The target presents an exposed strand edge flanked by small hydrophobic patches, with acidic and basic side chains scattered among them. A binder has to pair with that edge, cover the greasy surface and still give each nearby charge or polar group a suitable partner. The target is a CheW-like domain-containing protein from Thiotrichales, and the binder is a 69-residue miniprotein. Both the structures and the binding outcomes described here are computed, not measured.

Target sequence: MLFVIFHVGDDRYVVDAKKVIEVVPLVKLSNFPNTANYVAGLCNYRATPVPVIDICCLLDGVMSRAVMSTRILLVKYTDYSDHEHHLGLIVEHATETISLEIECFHRSVQQSSENNYVSNMMTDERGIIQWVDVDRLLSQHDCDVLYGSPTEPEV

Starting binder sequence: GDELKERIIEAVKRYIKEELPQFPRISPIEVEPDEDDEDYYVARVTLYPKPGDDPDDEVLRMSFLFKKQ

Predicted structure:
């Protein structure tokens, strides 16, 4: 299974390459007011505004560095209501991919309900690799803020 | 001009070979002016995981910005 590797500080994370639409440069972002601190803004992708979040900020509370190896992963994000969206992830050191067997990953012994998007991990010669589940990155509330609620009141 | 576009193509090929050697096959690299910033070219490429592996879900699409100067 093909994964895209990225870094948060010294820690390695992977996402399923099937979720990745395109790896694009860190482009200028339009402001997205009244959003959480990890929301970096909006990018224009094929004439469509796409919300962009900073993964380093989300995971570690520290903004990503604007360097050549920092890129935006444009991903398919499926919310809890099975609606598909486009989401941009600012990631550092997104210069590697790896093929891994799913059997290499095992559940964390101590999982928090707050961080359920990182529930599977493996270890290699360089240390721990954590699998990020893209569809778990946003709460329903944050998804509603970024994409608008599709819910109409029903009686 | 065309000479700059050829340099961009060679730079992208070198980058992929050095940083993403697991992708032995790539699409032709398309170089176009950036629609959002006239000072830049954008290079686009699709990377294929291996010869003989051809599921659509395993390709990687990348783009790169190059300043015209």
């Amino acid at each position: 299974m093909l994964f895209v590797i990225f870094h948060v500080g010294d820690d390695r994370y992977v996402v399923d390459a099937k979720k990745v639409i395109e790896v694009v440069p860190l482009v200028k972002l339009s402001n997205f007011p009244n959003t959480a601190n990890y929301v970096a803004g909006l990018c224009n992708y094929r004439a469509t505004p796409v919300p962009v979040i900073d993964i380093c900020c989300l995971l570690d509370g520290v903004m990503s560095r604007a360097v050549m190896s920092t890129r935006i992963l444009l991903v398919k994000y499926t919310d809890y209501s099975d609606h598909e969206h486009h989401l941009g992830l600012i990631v550092e050191h997104a210069t590697e991919t790896i093929s891994l067997e799913i059997e290499c990953f095992h559940r964390s012994v101590q999982q928090s309900s707050e961080n359920n998007y990182v529930s599977n991990m493996m270890t290699d010669e360089r240390g721990i690799i954590q699998w990020v589940d893209v569809d778990r990155l946003l709460s329903q509330h944050d998804c509603d803020v970024l994409y608008g609620s599709p819910t109409e009141p029903e009686v | 001009g065309d000479e700059l576009k050829e340099r961009i193509i060679e730079a992208v090929k070198r980058y992929i070979k050095e940083e993403l050697p697991q992708f032995p096959r790539i699409s032709p690299i398309e170089v176009e002016p950036d629609e959002d910033d006239e000072d830049y070219y954008v290079a686009r490429v699709t990377l294929y995981p291996k010869p003989g592996d051809d599921p659509d879900d395993e390709v990687l699409r990348m783009s790169f910005l190059f300043k015209k100067q």

In the starting model, binder strand 3 lies along the target's edge. R61 and S63 form backbone hydrogen bonds with target V23, while L60 and M62 pack against V23 and L65 covers target P25. S63 also hydrogen-bonds to target E22 and, through its backbone, to target R71. A binder loop adds L20 against target T95, Q22 hydrogen-bonded to target T97, and F23 against target L2 and T97.

## Trial 1: R44K + L60F + L65F

Status of R44K + L60F + L65F: predicted affinity is diminished versus the running best, which remains the starting design. In that design, binder L60 packs on target V23, L65 packs on P25, and R44 lies near E22 with little contact. The triple variant gives no reliable modelled arrangement, so its new contacts cannot be read. One possible reason is that two bulkier aromatic rings fit poorly where leucines already fill the space.

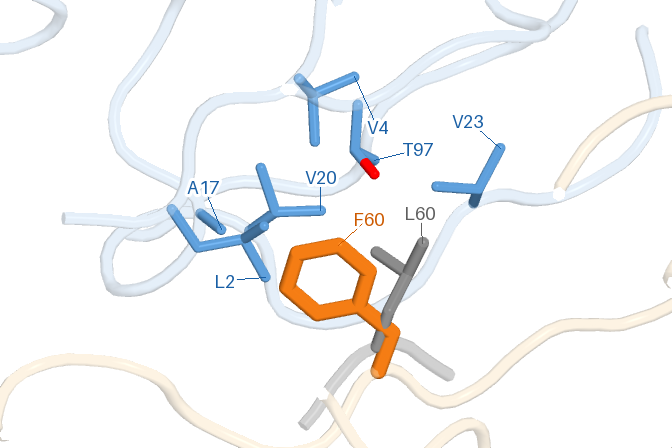
Close-up of L60F, with the old side chain gray, the new one orange and target residues L2, V4, A17, V20, V23 and T97 blue; the variant is laid onto the earlier design's pose. Here and below, any dashes link polar atoms that lie close in one sampled model; only those that persist from model to model count as bonds in the text.

## Trial 2: D2N + L20M + F23I

Relative to the running best, D2N + L20M + F23I seems to favor complex formation strongly in the predictions, and it becomes the new running best. Binder M20 keeps the loop's packing on target T95. I23 gives up most of F23's contact with L2 and T97, and Q22 loses its hydrogen bond to T97. Elsewhere, R44 gains a salt bridge with target E22, a pairing of opposite charges that may contribute. Residue 2, on helix 1, has no steady target contact before or after. The contacts do not show which substitution matters most.

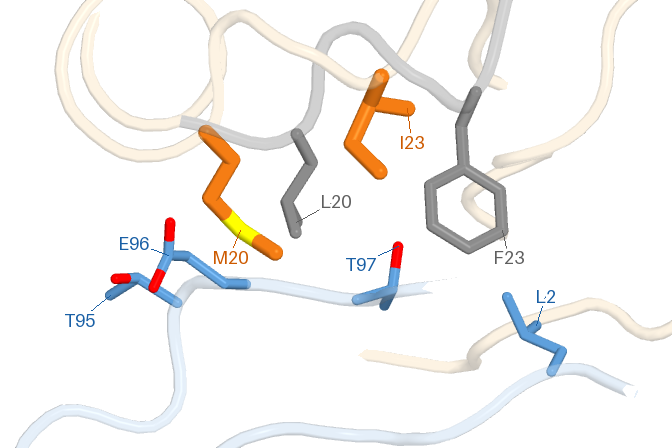
Close-up of L20M and F23I beside target residues L2, T95, E96 and T97.

## Trial 3: Y15V + R61W

Here's the takeaway for Y15V + R61W: predicted binding deteriorates sharply, and the trial 2 design stays the running best. Beforehand, Y15 on binder helix 1 lightly touches target T95, while R61 on strand 3 packs on E22 and pairs through its backbone with V23. The variant has no dependable modelled pose. Tryptophan removes a positive charge beside acidic E22, which may be part of the cost, though Y15V changes at the same time.

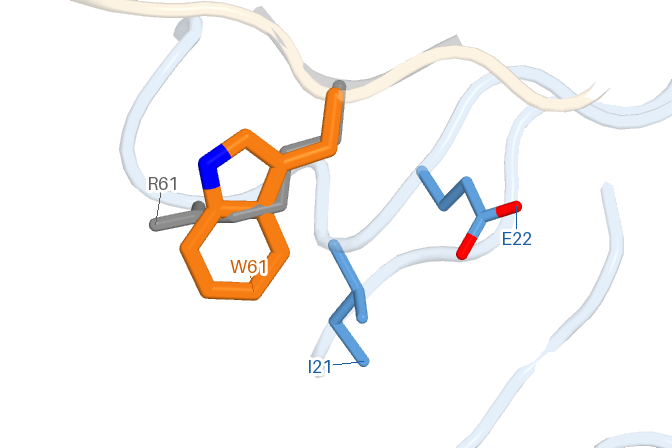
Close-up of R61W near target residues I21 and E22, with the variant laid onto the earlier design's pose.

## Trial 4: Y15M + M62L

Status of Y15M + M62L: predicted affinity is greatly diminished versus the running best, which is kept. Binder L62 still packs on target V23, as M62 does, but M15 loses the light contact with T95. The S63 backbone hydrogen bond to target R71 also disappears, even as binder E19 gains a salt bridge with R71 and packing on T95. Losing the aromatic ring at position 15 may matter, but the pair of substitutions cannot be separated.

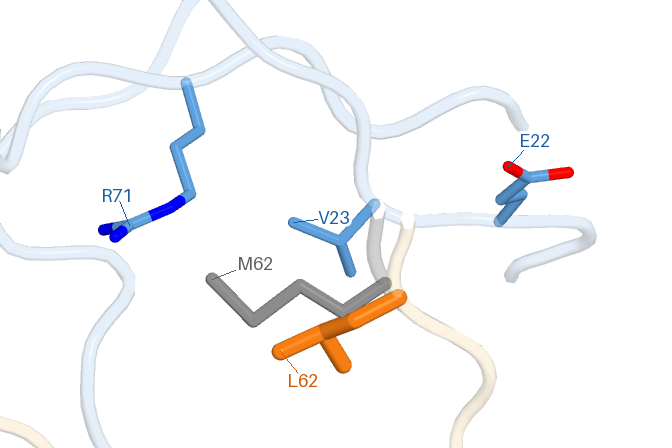
Close-up of M62L near target residues E22, V23 and R71.

## Trial 5: Y15N + F64I

Relative to the running best, Y15N + F64I seems to disfavor complex formation strongly in the predictions, so the trial 2 design carries on. Y15 makes its light contact with target T95, and F64 on binder strand 3 lightly touches P25 and R71. The model finds no trustworthy arrangement for the variant. Both substitutions remove an aromatic ring, a plausible shared weakness, but neither is tested alone.

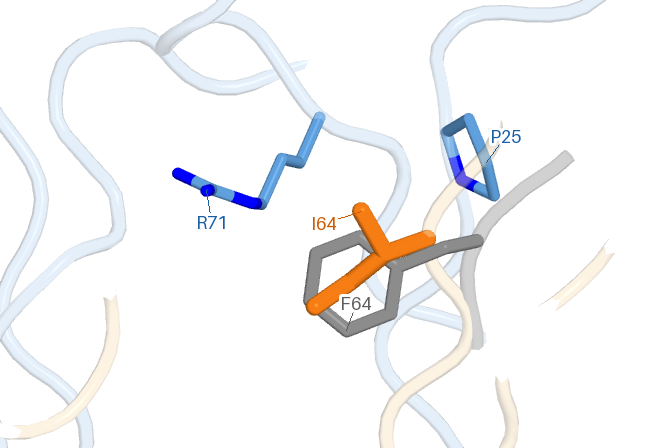
Close-up of F64I near target residues P25 and R71.

## Trial 6: D36N + F66Y

Here's the takeaway for D36N + F66Y: predicted binding improves, and this design becomes the running best. In a binder loop, D36 packs on target N44; N36 instead hydrogen-bonds to both the backbone and the side chain of N44. An amide can both donate and accept hydrogen bonds, which may suit this polar neighbor better than a carboxylate. Residue 66, on strand 3, has no steady target contact in either form, so its share remains unknown.

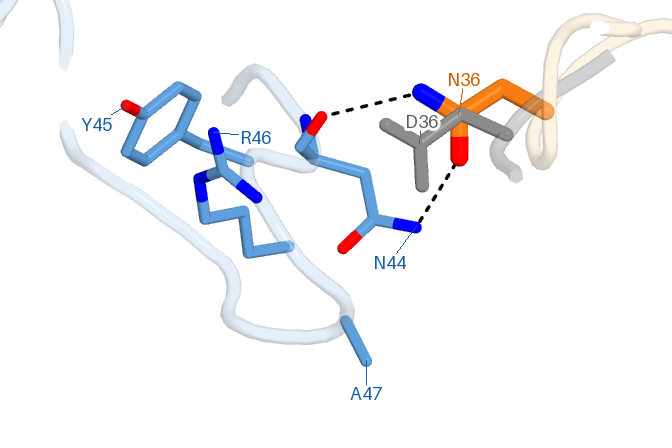
Close-up of D36N near target residues N44, Y45, R46 and A47.

## Trial 7: M20L + P55D

Status of M20L + P55D: predicted affinity is greatly diminished versus the running best, and the trial 6 design stays in place. Binder L20 still packs on target T95, but neighboring Q22 loses its hydrogen bond to the T95 backbone. Residue 55, in another loop, has no steady target contact before or after. The lost hydrogen bond may contribute, yet it looks small beside the size of the predicted drop.

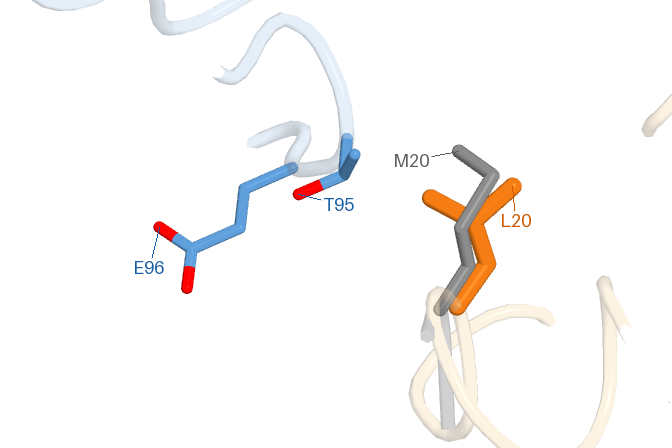
Close-up of M20L near target residues T95 and E96.

## Trial 8: E19D + L65I

Relative to the running best, E19D + L65I seems to disfavor complex formation in the predictions, and the trial 6 design is retained. On binder helix 1, D19 touches target T95 as lightly as E19 does. On strand 3, I65 packs on P25 just as L65 does. The listed contacts therefore leave the decline unexplained.

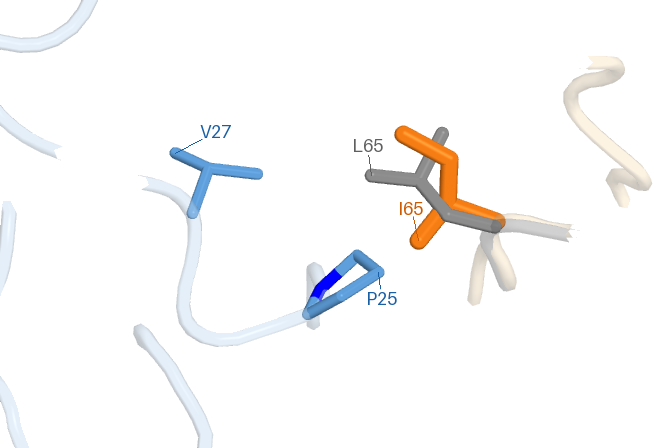
Close-up of L65I near target residues P25 and V27.

## Trial 9: M20R + L60E

Here's the takeaway for M20R + L60E: predicted binding deteriorates sharply, and the running best is unchanged. Binder M20 packs on target T95, and L60 sits against the hydrophobic trio V4, V20 and V23. The variant yields no reliable modelled pose. Placing a charged glutamate against three valines is a likely problem, although M20R also puts a charge where a neutral side chain had packed.

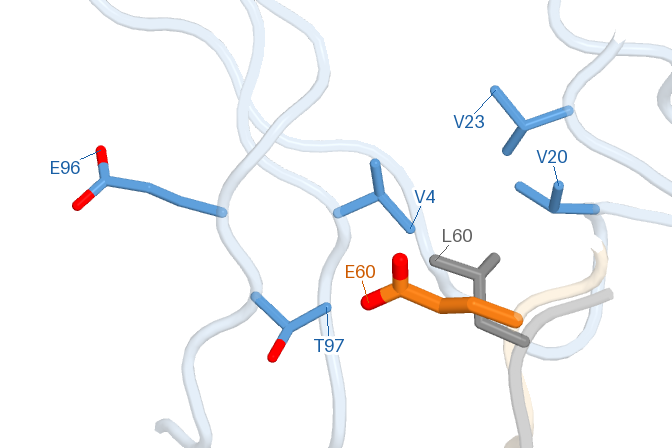
Close-up of L60E near target residues V4, V20, V23, E96 and T97, with the variant laid onto the earlier design's pose.

## Trial 10: M62R + L65A

Status of M62R + L65A: predicted affinity is diminished versus the running best, still the trial 6 design. Binder R62 continues to pack on target V23 but brings a positive charge close to R71. A65 keeps some packing on P25 with a much smaller side chain. M20 and Q22 lose their contacts with T95, and N36 trades its N44 side-chain hydrogen bond for packing on V27, while E35 gains a hydrogen bond to the A47 backbone. Charge repulsion at R71 may contribute.

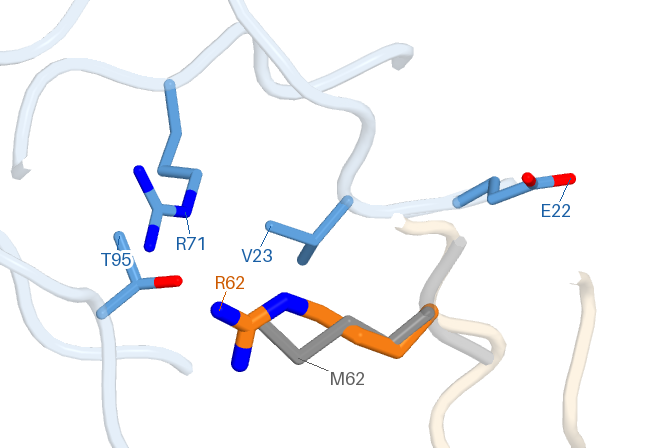
Close-up of M62R near target residues E22, V23, R71 and T95.

## Trial 11: Q22S + L65Y

Relative to the running best, Q22S + L65Y seems to disfavor complex formation in the predictions, and the trial 6 design is kept. Binder S22 is shorter and loses the hydrogen bond to the target T95 backbone, leaving a light touch on T97. Y65 actually extends its packing from P25 to V27, and M62 gains packing on R71. The lost hydrogen bond may outweigh these additions, but the variant does not isolate it.

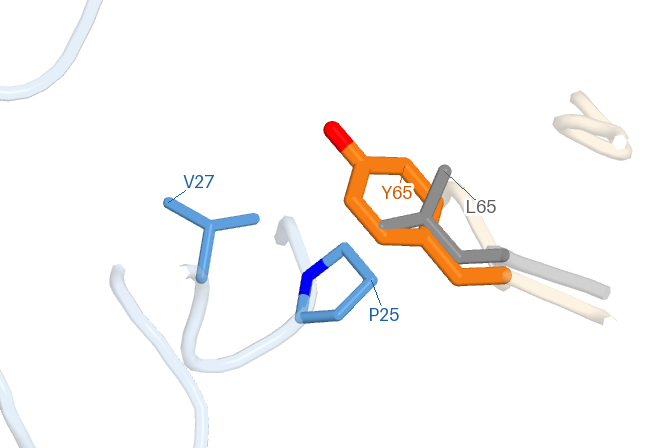
Close-up of L65Y near target residues P25 and V27.

## Trial 12: E19K + N36F + D57L

Here's the takeaway for E19K + N36F + D57L: predicted binding deteriorates sharply, and the running best stands. Binder D57 exchanges a salt bridge with target K18 for packing on L2, A17 and K18. F36 packs on N44 without N36's hydrogen bonds, and K19 packs on E96. The whole pose shifts, and the R44–E22 salt bridge is lost. Fewer polar partnerships may explain part of the drop.

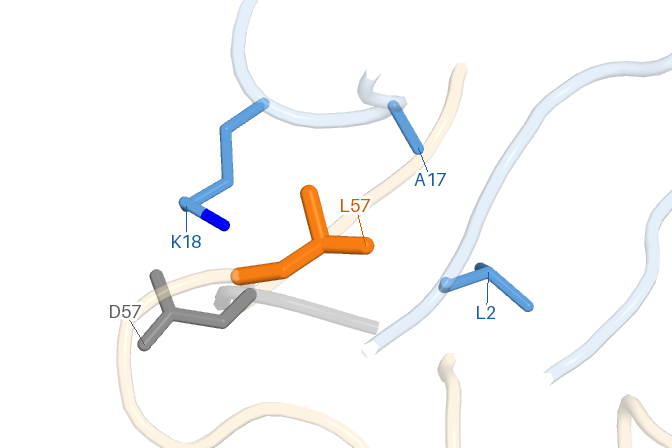
Close-up of D57L near target residues L2, A17 and K18.

## Trial 13: L4Q + T46I

Status of L4Q + T46I: predicted affinity is improved over the running best, and this design takes its place. Residue 4 on binder helix 1 and residue 46 on strand 2 have no steady target contact before or after. The only listed gain is M62 packing on target R71. That is thin evidence, so the contacts do not really explain the improvement.

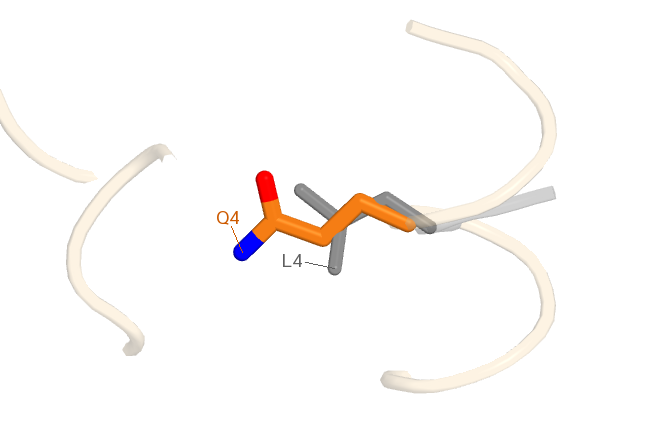
Close-up of L4Q, with no target residue near enough to be drawn.

## Trial 14: Q22R + E58N

Relative to the running best, Q22R + E58N seems to disfavor complex formation in the predictions, so the trial 13 design remains. Binder R22 loses the hydrogen bond to the target T95 backbone. In a separate loop, N58 still packs on L2 but no longer packs on K18 or forms a salt bridge with it. Removing a negative charge beside a lysine is a reasonable part of the explanation.

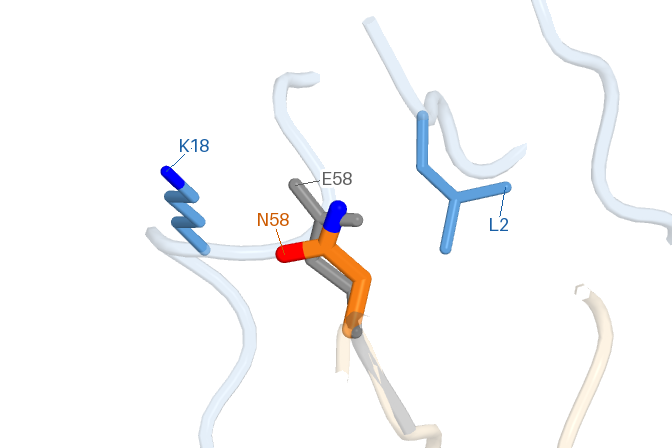
Close-up of E58N near target residues L2 and K18.

## Trial 15: E19R + M20Q + N36I

Here's the takeaway for E19R + M20Q + N36I: predicted binding deteriorates sharply, and the running best does not change. Binder Q20 gains hydrogen bonds to the backbones of target T95 and T97, and R19 makes light contacts around E96. However, I36 keeps only packing on N44, Y15 leaves M68 for T95, and L60 loses V4. Isoleucine's inability to hydrogen-bond through its side chain may hurt at N44; the new bonds at position 20 evidently do not compensate.

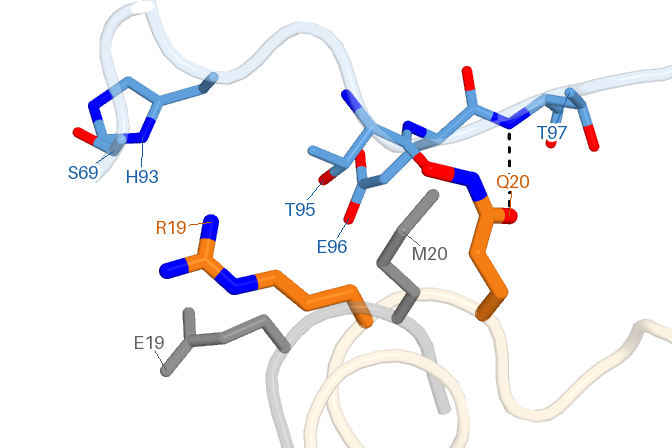
Close-up of E19R and M20Q near target residues S69, H93, T95, E96 and T97.

## Trial 16: Y15F + Q22R

Status of Y15F + Q22R: predicted affinity is diminished versus the running best, which is retained. Binder F15 loses Y15's packing on target M68, although it differs only by a hydroxyl group. R22 gives up the hydrogen bond to the T95 backbone and lies close to R126, another positive charge. That repulsion may contribute, alongside the change at position 15.

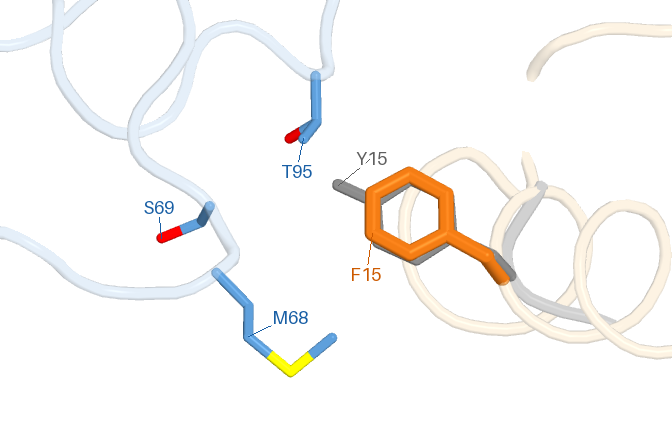
Close-up of Y15F near target residues M68, S69 and T95.

## The best design and what the target wants

The best design overall is the one from trial 13, predicted to bind far better than the start. It carries D2N, L4Q, L20M, F23I, D36N, T46I and F66Y.

Final binder sequence: GNEQKERIIEAVKRYIKEEMPQIPRISPIEVEPDENDEDYYVARVILYPKPGDDPDDEVLRMSFLYKKQ

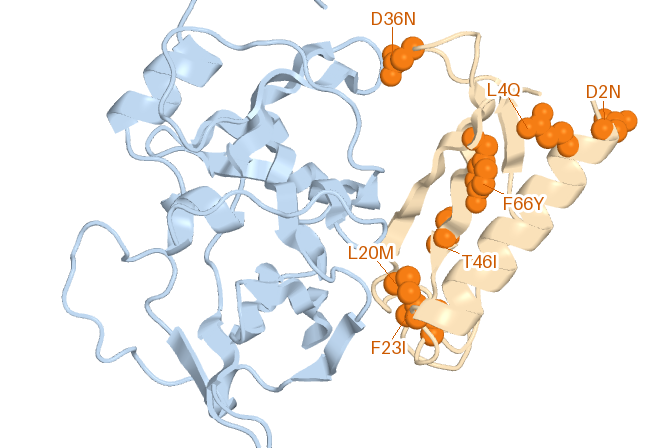
The whole final complex, with the target pale blue, the binder pale orange and the side chains that differ from the start shown as orange spheres.

The predictions favor a binder strand that pairs with target V23 through the backbones of R61 and S63, with R61 beside acidic E22. Position 60 needs a compact hydrophobic side chain against V4, V20 and V23; leucine is preferred over the phenylalanine and glutamate variants. At 62, methionine covers V23 and R71, and a positive charge there is best avoided. Leucine at 65 is favored over every replacement tried, even those that keep contact with P25.

Around T95, the predictions favor methionine at 20 and glutamine at 22, whose side chain reaches the T95 backbone. Tyrosine at 15 is also worth keeping, since all its replacements appear in weaker designs. Asparagine at 36 suits N44 through hydrogen bonds, while acidic D57 and E58 suit K18. Most of these substitutions were tried in company, so these preferences are firmer as a pattern than as verdicts on single residues. Improvements at positions without target contact remain unexplained, and keeping a contact does not guarantee keeping the predicted affinity.